Shaping a minibinder against the FAD assembly factor SdhE

A histidine sits in the C-terminal tail of SdhE, an FAD assembly factor from Hyphomicrobiales, offering a partner both a ring to pack against and nitrogens for hydrogen bonding. That tail and the neighbouring helices formed the target site for an 89-residue helical minibinder.

Target sequence: MDMESDAHTVRLRRLKFRAWHRGIREMDLIFGRFADARLAELDEADLAAFEVLLDEQDKDVFSWYCGEVPLPPEHDTPFFAKLRAFPVHQM

Starting binder: SLERMIKVFWLAYERAKDEYEKGINEKEIDELLGRIARLYGIRTVEKADKEGDLMVNYVLKNAPGDFDEKEKEILKMLKKRFLKVVKSR

This is the structural model for those sequences.
């Protein structure tokens, strides 16, 4: 078994777990449903951006997601655009 | 955008469903509904009534299966509270 393949599998499993275990229900749905549908498709840049975003406080992420607060430059990434466009209300 | 407004409303609906048996947190629901009003320029009761119906109808059309009495009650409550939040501004 390729050690890089094992590490990648562990990384995705951890990401999916973190995505579903948030402090508010809205963020569970936003992160978790996205991860269930798209995680395997993400390239390295998107995975890294996802990991960095998961370290933020849920109330901050939700405020950025809704557009109530401007998106910080460090999260203004193709990944965040994908997250915001994902049809969480249909999946 | 309209899609984003609907997404936030749908999240409020899902939260209310999760909380129904233990008691819906009305303050948190009102905050979410207030965010919708602020972000999408809904400043009059007339516009809130129209946009509220649009959001409720979206959920009715796109939710899986038939709606039970609980789910209908939740949607009615959400629209009522949306009108209340807009009126109080």
């Amino acid at each position: 078994m390729d050690m890089e393949s094992d590490a990648h599998t562990v990384r995705l499993r951890r990401l999916k777990f973190r995505a579903w275990h948030r402090g508010i229900r809205e963020m569970d749905l936003i992160f978790g449903r996205f991860a269930d549908a798209r995680l395997a498709e993400l390239d390295e840049a998107d995975l890294a951006a996802f990991e960095v975003l998961l370290d933020e406080q849920d109330k901050d992420v939700f405020s950025w997601y809704c557009g109530e607060v401007p998106l910080p430059p460090e999260h203004d990434t193709p990944f965040f655009a994908k997250l915001r466009a994902f049809p969480v209300h249909q999946m | 955008s309209l899609e984003r407004m609907i997404k936030v409303f749908w999240l409020a609906y899902e939260r209310a469903k999760d909380e129904y048996e233990k008691g819906i947190n009305e303050k948190e629901i009102d905050e979410l509904l207030g965010r919708i009003a602020r972000l999408y320029g809904i400043r009059t009761v007339e516009k809130a009534d129209k946009e509220g119906d649009l959001m409720v109808n979206y959920v009715l059309k796109n939710a899986p299966g038939d709606f039970d009495e609980k789910e209908k009650e939740i949607l009615k409550m959400l629209k009522k509270r949306f009108l209340k939040v807009v009126k109080s501004r």

All structures and changes in binding described here were predicted by computation, and none was measured.

At the start, the binder's Lys7, Trp10 and Tyr58 gathered around that histidine, the target's His89. Leu11, on the binder's first helix, lay against target Glu26, Leu29, Ile30 and Phe62, while the second helix covered target Phe62, Cys66 and Glu68. Salt bridges reached the target's Arg25, Glu26, Arg33 and Glu68. Each trial swapped binder residues in the best design so far and was judged against that design.

The first trial combined W10Y and P64K, and predicted binding was enhanced. On the first helix, Trp10 had rested on target His89; tyrosine kept that contact, added Val88, and both packed against and hydrogen bonded to Arg33. In a binder loop, Lys64 grazed target Met91, where proline had made no lasting contact. The binder's Lys7 also gained a hydrogen bond to the backbone of target Ala85. Neither swap could be credited alone, and both were carried forward.

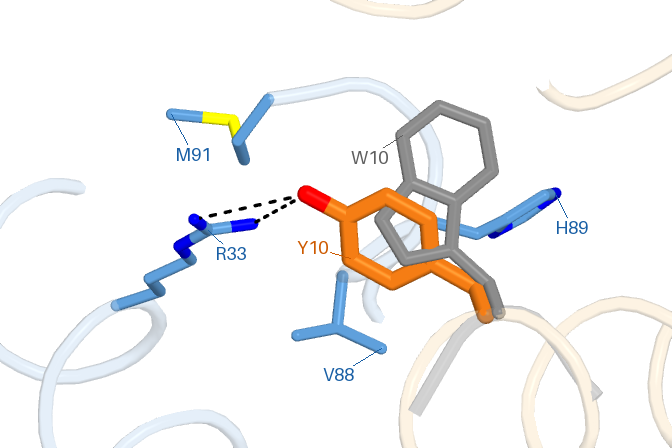
W10Y, with the old side chain in gray, the new one in orange, and target Arg33, Val88, His89 and Met91 in blue. The close-ups each come from a single predicted structure, whose polar contacts are dashed; the discussion ignores those that don't recur across predictions.

With R38K, the modelled binder held the target about as firmly. Arg38, on the second helix, had formed a salt bridge with target Glu68, whereas the shorter lysine found no steady partner. That bridge seemed to contribute little, perhaps because the binder's Arg35 paired with the same glutamate. Arginine stayed.

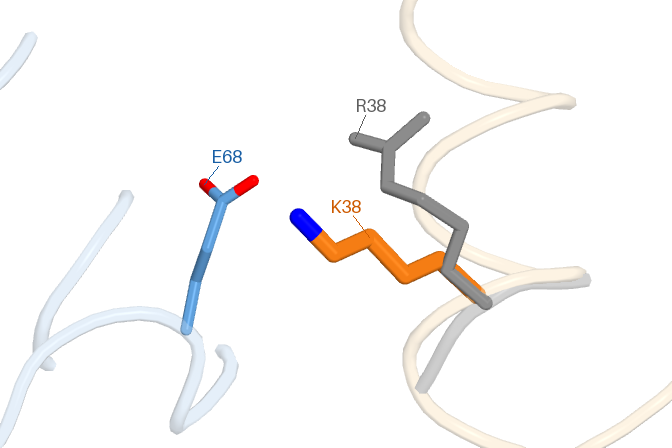
R38K beside target Glu68.

The variant carrying Y10R and L32M was predicted to bind far less strongly than the best design so far. Tyr10 had lain against target Arg33, Val88 and His89, and Leu32, on the second helix, against Phe62. The variant could not be placed reliably, so its contacts were unknown. An arginine facing target Arg33 might be repelled, but methionine's share could not be separated. Both were discarded.

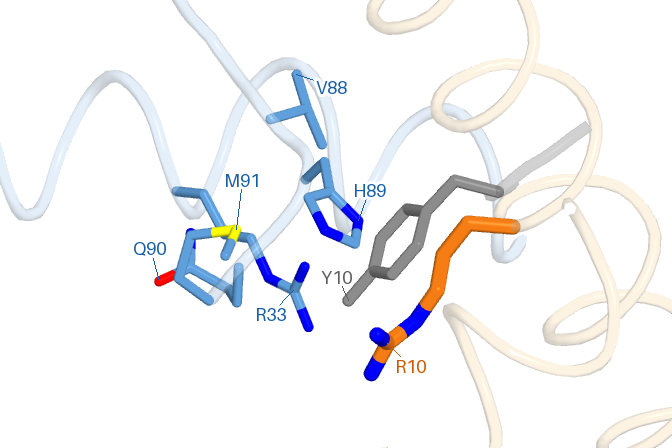
Y10R near target Arg33, Val88 and His89.

L11M placed level with the best design so far in predicted binding. Methionine kept leucine's contacts with target Glu26, Ile30 and Phe62 and traded Leu29 for Tyr65, while the binder's Lys7 lost its bond to target Ala85. This largely nonpolar patch apparently accepted either hydrophobic side chain. Leucine was retained.

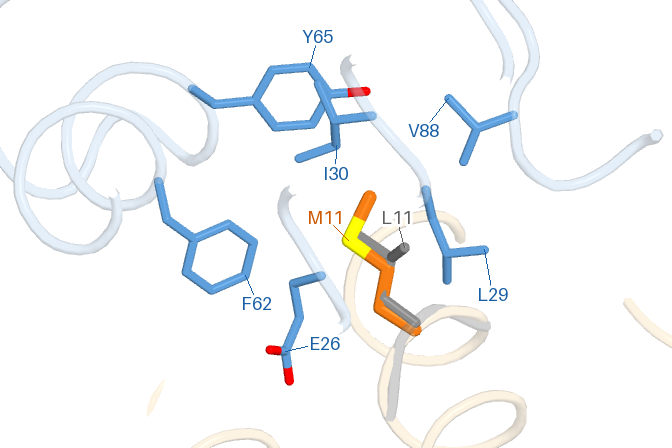
L11M among target Glu26, Leu29, Ile30, Phe62 and Tyr65.

Y10F was predicted to leave binding essentially unchanged. Removing the hydroxyl removed the hydrogen bond to target Arg33, but the ring still packed against Arg33, Val88 and His89. This suggested that the ring mattered more than the bond. Tyrosine remained.

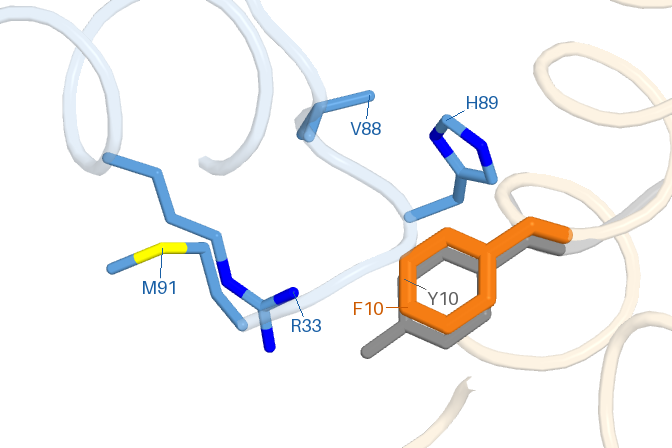
Y10F against target Arg33, Val88 and His89.

In the presence of K7Q, computed binding appeared unaffected. Lys7 had hydrogen bonded to the target backbone at Arg84, Ala85 and Phe86 and leaned on Val88 and His89. Glutamine kept the Phe86 bond and the Val88 contact and added a bond to Tyr65. The binder's Glu3 left target His89, while its Arg4 gained backbone bonds to target Tyr65 and Arg84. A neutral donor could apparently serve within this rearranged network, but the swap was not adopted.

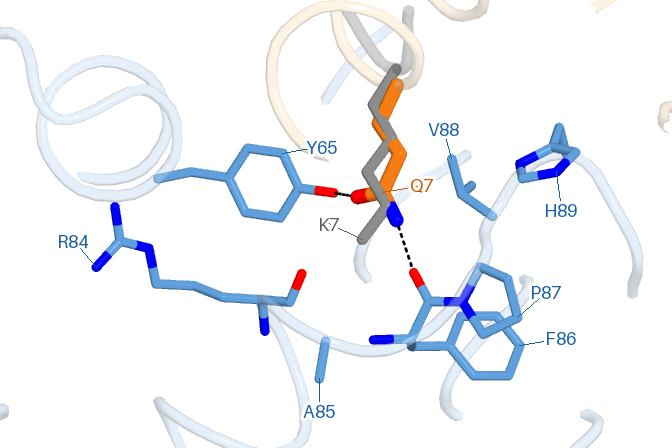
K7Q near target Tyr65, Arg84, Ala85, Phe86 and Val88.

With Y58F, the binder was expected to hold the target just as firmly. Tyr58, on the third helix, had hydrogen bonded to target His89 and Gln90; phenylalanine only packed on His89, and the binder's Lys7 lost its bond to target Ala85. Such bonds may add little when water can replace them. Tyrosine was kept.

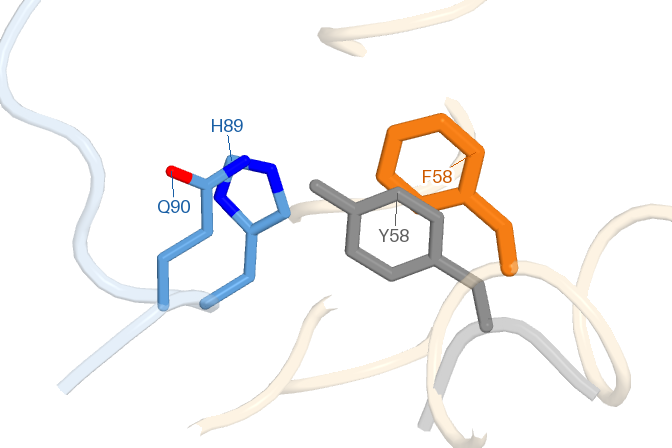
Y58F beside target His89 and Gln90.

The variant with I6M and R15Q was predicted to bind less strongly. On the first helix, Ile6 had touched target His89 and Arg15 had formed a salt bridge with Glu26. No dependable complex emerged for the variant. Losing the charge pair was a plausible cause, though the methionine might also have contributed, and neither swap was kept.

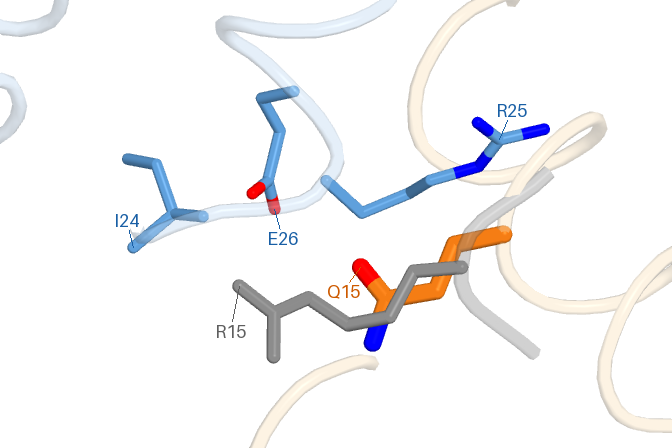
R15Q near target Ile24, Arg25 and Glu26.

R15L with R35Q fell below the best design so far in computed binding. Leu15 rested on target Arg25 instead of pairing with Glu26. Gln35, on the second helix, hydrogen bonded to target Glu68 but gave up arginine's salt bridge and its packing on Phe62 and Cys66. The binder's Leu11 also left target Glu26, and its Glu28 now lay near that like charge. Removing two positive charges opposite acidic residues probably hurt, in unknown shares. Both arginines stayed.

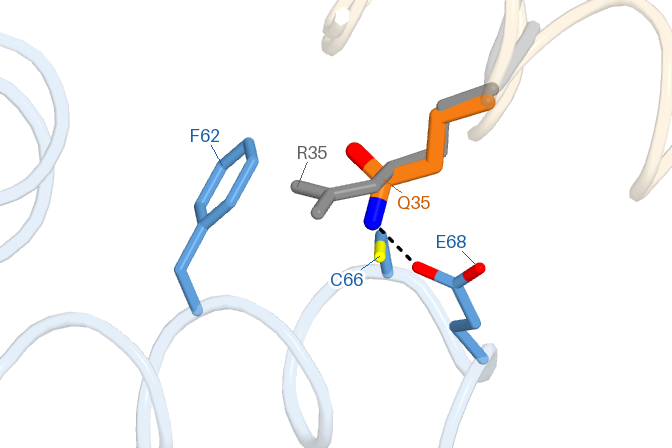
R35Q beside target Phe62, Cys66 and Glu68.

E3Q was predicted to make no real difference to binding. Glu3, near the start of the first helix, had touched target His89, and glutamine made no persistent contact. The position seemed peripheral, and glutamate remained.

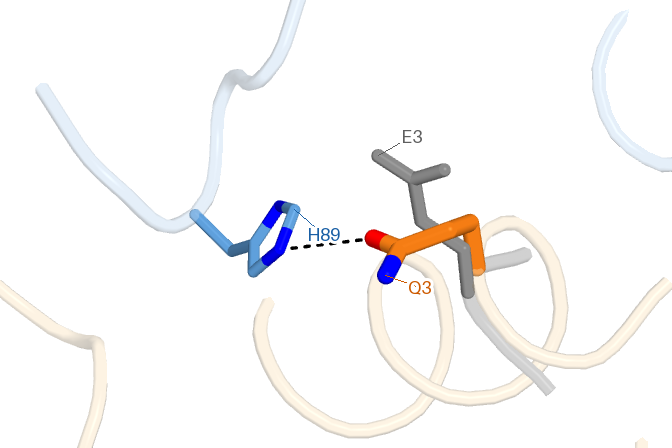
E3Q near target His89.

In the presence of Y10L and R35L, predicted binding was diminished. The variant had no trustworthy arrangement on the target. Leucine could reproduce neither the flat ring of Tyr10 against target Arg33 and His89 nor the charge of Arg35 against Glu68, so either loss might have been responsible. Both swaps were dropped.

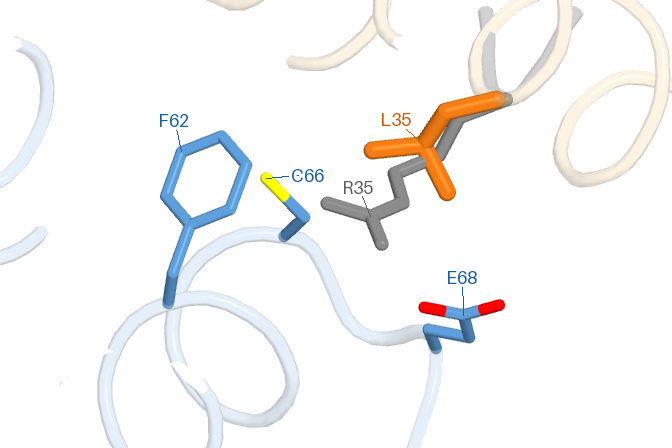
R35L near target Phe62, Cys66 and Glu68.

With V8L, the modelled binder held the target more firmly. Val8, on the first helix, had scarcely reached target Phe62 and Cys66. Leucine, one carbon longer, packed on both, although the binder's Arg4 lost its packing on target Cys66. The larger side chain probably filled a nonpolar gap, and V8L was carried forward.

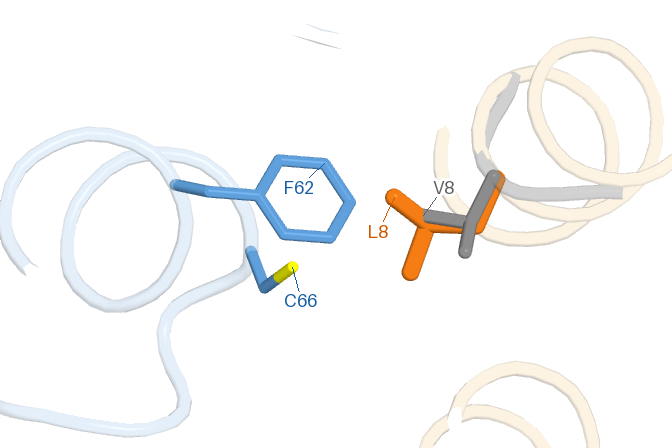
V8L against target Phe62 and Cys66.

The Y10D variant was predicted to bind far less strongly. Tyr10 had been in contact with target Arg33 and His89, and with aspartate no convincing complex was found. A negative charge might seem suited to an arginine neighbour, but the short side chain presumably could not replace the ring's packing. Tyrosine stayed.

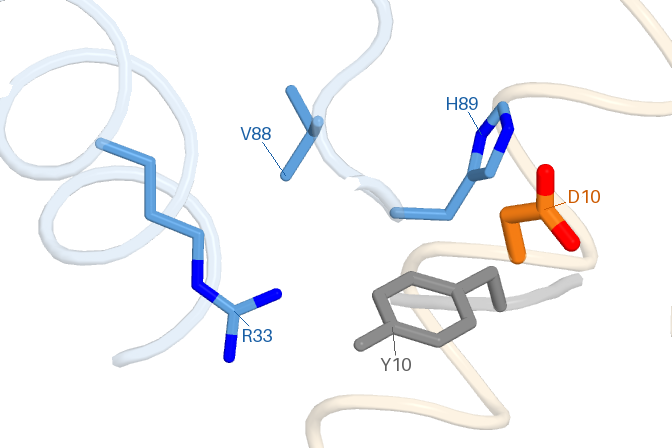
Y10D near target Arg33, Val88 and His89.

L32N placed far above the best design so far in predicted binding. Leu32 had pressed against target Glu26 and Phe62; asparagine gave up that packing and hydrogen bonded to Glu26. The binder's Arg15 and Arg35 gained packing on target Arg25 and Cys66, respectively. A carboxylate is costly to cover with a nonpolar group, so supplying a polar partner may explain the gain. L32N was carried forward.

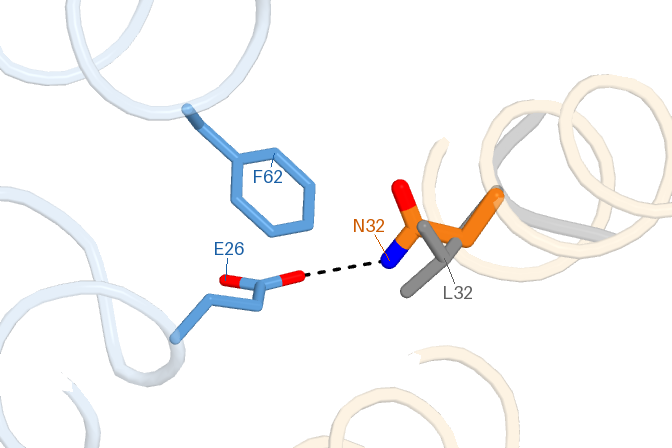
L32N beside target Glu26 and Phe62.

Y10D together with E14W was predicted to weaken binding greatly. Besides removing the Tyr10 ring, the pair took away Glu14, which had lain on target Leu29 and formed a salt bridge with Arg33. The new contacts could not be established. Since Y10D alone had already done similar damage, little could be concluded about tryptophan except that it brought no rescue. Neither was kept.

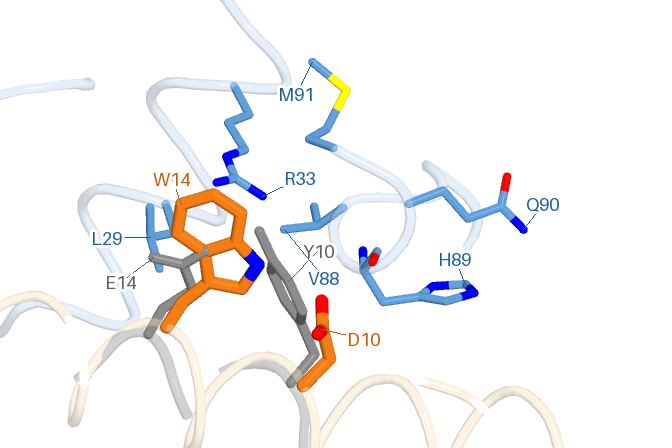
E14W and Y10D near target Leu29, Arg33, Val88 and His89.

In the presence of R4M, computed binding appeared enhanced. Arg4, on the first helix, had hydrogen bonded to the backbone of target Cys66 but sat close to the positive Arg84. Methionine packed on Tyr65 and Arg84, probably relieving repulsion while adding nonpolar contact. The binder's Lys64 also settled against target Arg33 and Gln90 and made a backbone-to-backbone hydrogen bond with His89. R4M was carried forward.

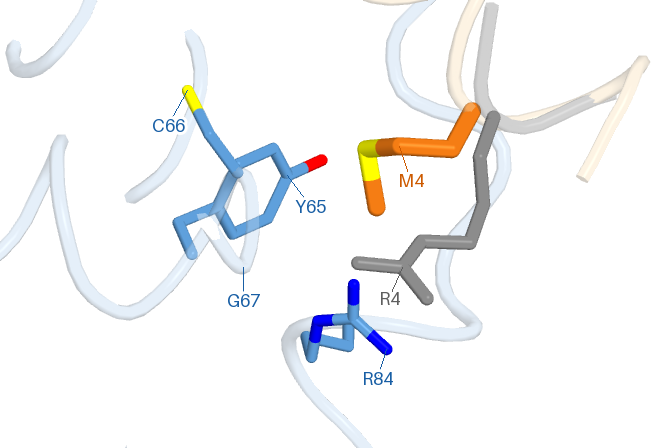
R4M among target Tyr65, Cys66, Gly67 and Arg84.

With K7W, the binder was predicted to hold the target far less firmly. Tryptophan packed along the target from Ala85 to His89 and hydrogen bonded to His89, but lysine's bonds to the Arg84 and Phe86 backbone were gone. Among other shifts, the binder's Lys64 left target Arg33. Broad contact apparently could not substitute for a slender donor reaching the backbone, something both lysine and glutamine had provided. Lysine stayed.

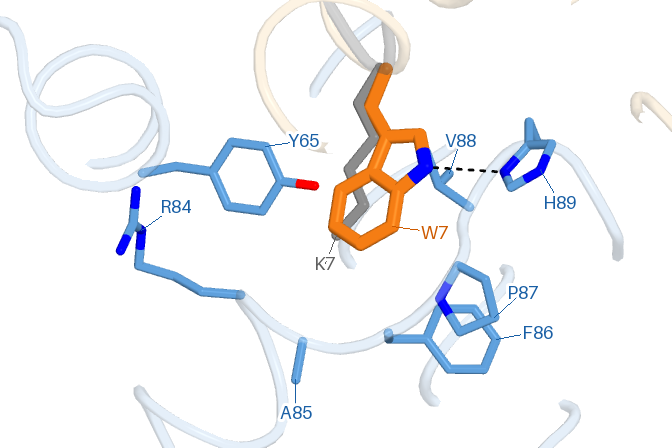
K7W along the target stretch from Arg84 to His89.

The K64F variant was expected to bind less strongly. Lys64 had packed on target Arg33, Gln90 and Met91 and shared a backbone bond with His89. Phenylalanine only brushed Gln90 and Met91, and the binder's Leu8 lost contact with target Tyr65. The rigid ring may have kept the loop from lying against the tail. Lysine was retained.

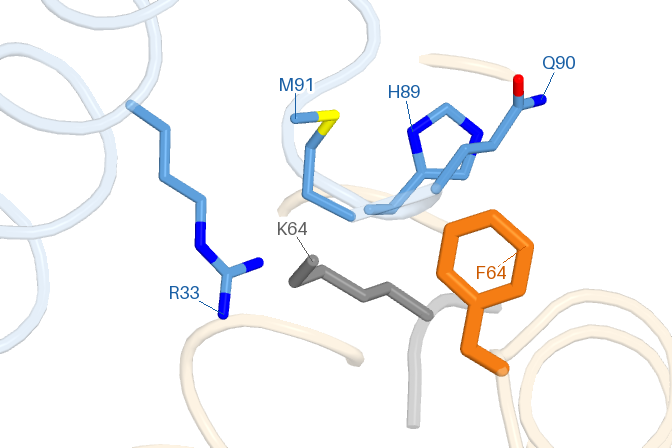
K64F near target Arg33, His89, Gln90 and Met91.

L11K with Y58L ranked far below the best design so far in predicted binding. Leu11 had packed on target Glu26, Leu29 and Ile30, and Tyr58 on His89; the variant's placement was too uncertain to assign contacts. Burying a charge in a largely nonpolar patch and removing a ring from the histidine could each have been costly. Both swaps were discarded.

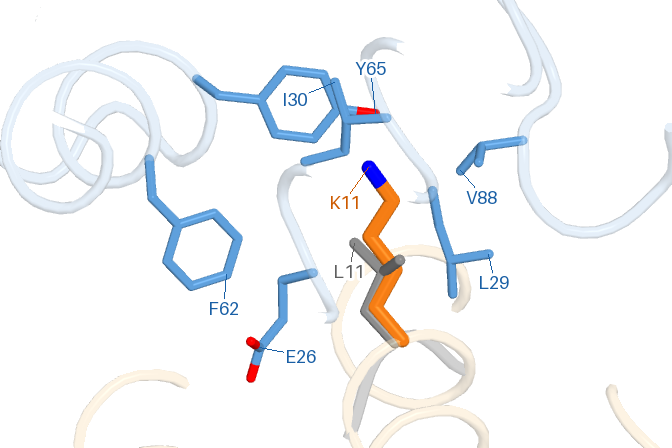
L11K, laid onto the earlier design's pose, among target Glu26, Leu29, Ile30 and Phe62.

The best design overall therefore carried R4M, V8L, W10Y, L32N and P64K. It was predicted to bind far better than the starting design, with a confidently modelled interface.

Final binder: SLEMMIKLFYLAYERAKDEYEKGINEKEIDENLGRIARLYGIRTVEKADKEGDLMVNYVLKNAKGDFDEKEKEILKMLKKRFLKVVKSR

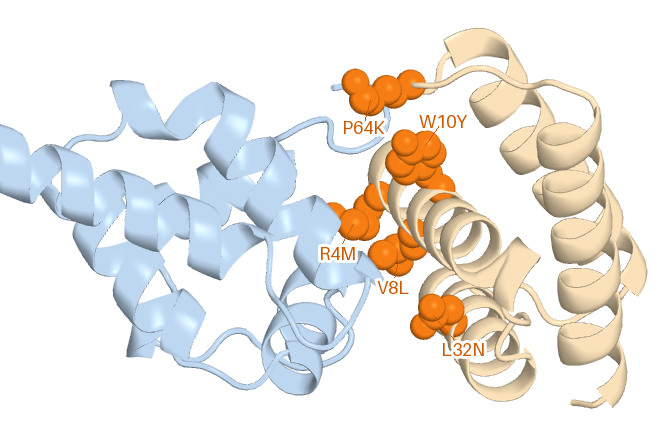
The final complex, with the target in pale blue, the binder in pale orange, and side chains that differ from the start as orange spheres.

For this target, the predictions favor a hydrophobic centre with well-matched polar edges. Binder position 8 preferred leucine to valine against target Phe62 and Cys66, position 11 accepted leucine or methionine near Ile30, and position 4 preferred methionine to arginine beside Arg84. At the target's tail, they favor an aromatic ring at binder position 10, with or without a hydroxyl, a slender hydrogen bond donor at 7, and lysine over phenylalanine at 64. Either tyrosine or phenylalanine served at 58. Target Glu26 was best met by asparagine at binder position 32. Arginines at 15 and 35, facing target Glu26 and Glu68, also seem worth keeping, although they were changed only in paired swaps, while the contacts at binder positions 3 and 38 looked dispensable. The predictions argue against aspartate at 10, a bulky ring at 7 or 64, leucine against the target's Glu26 carboxylate at 32 and, less certainly, a charge at 11.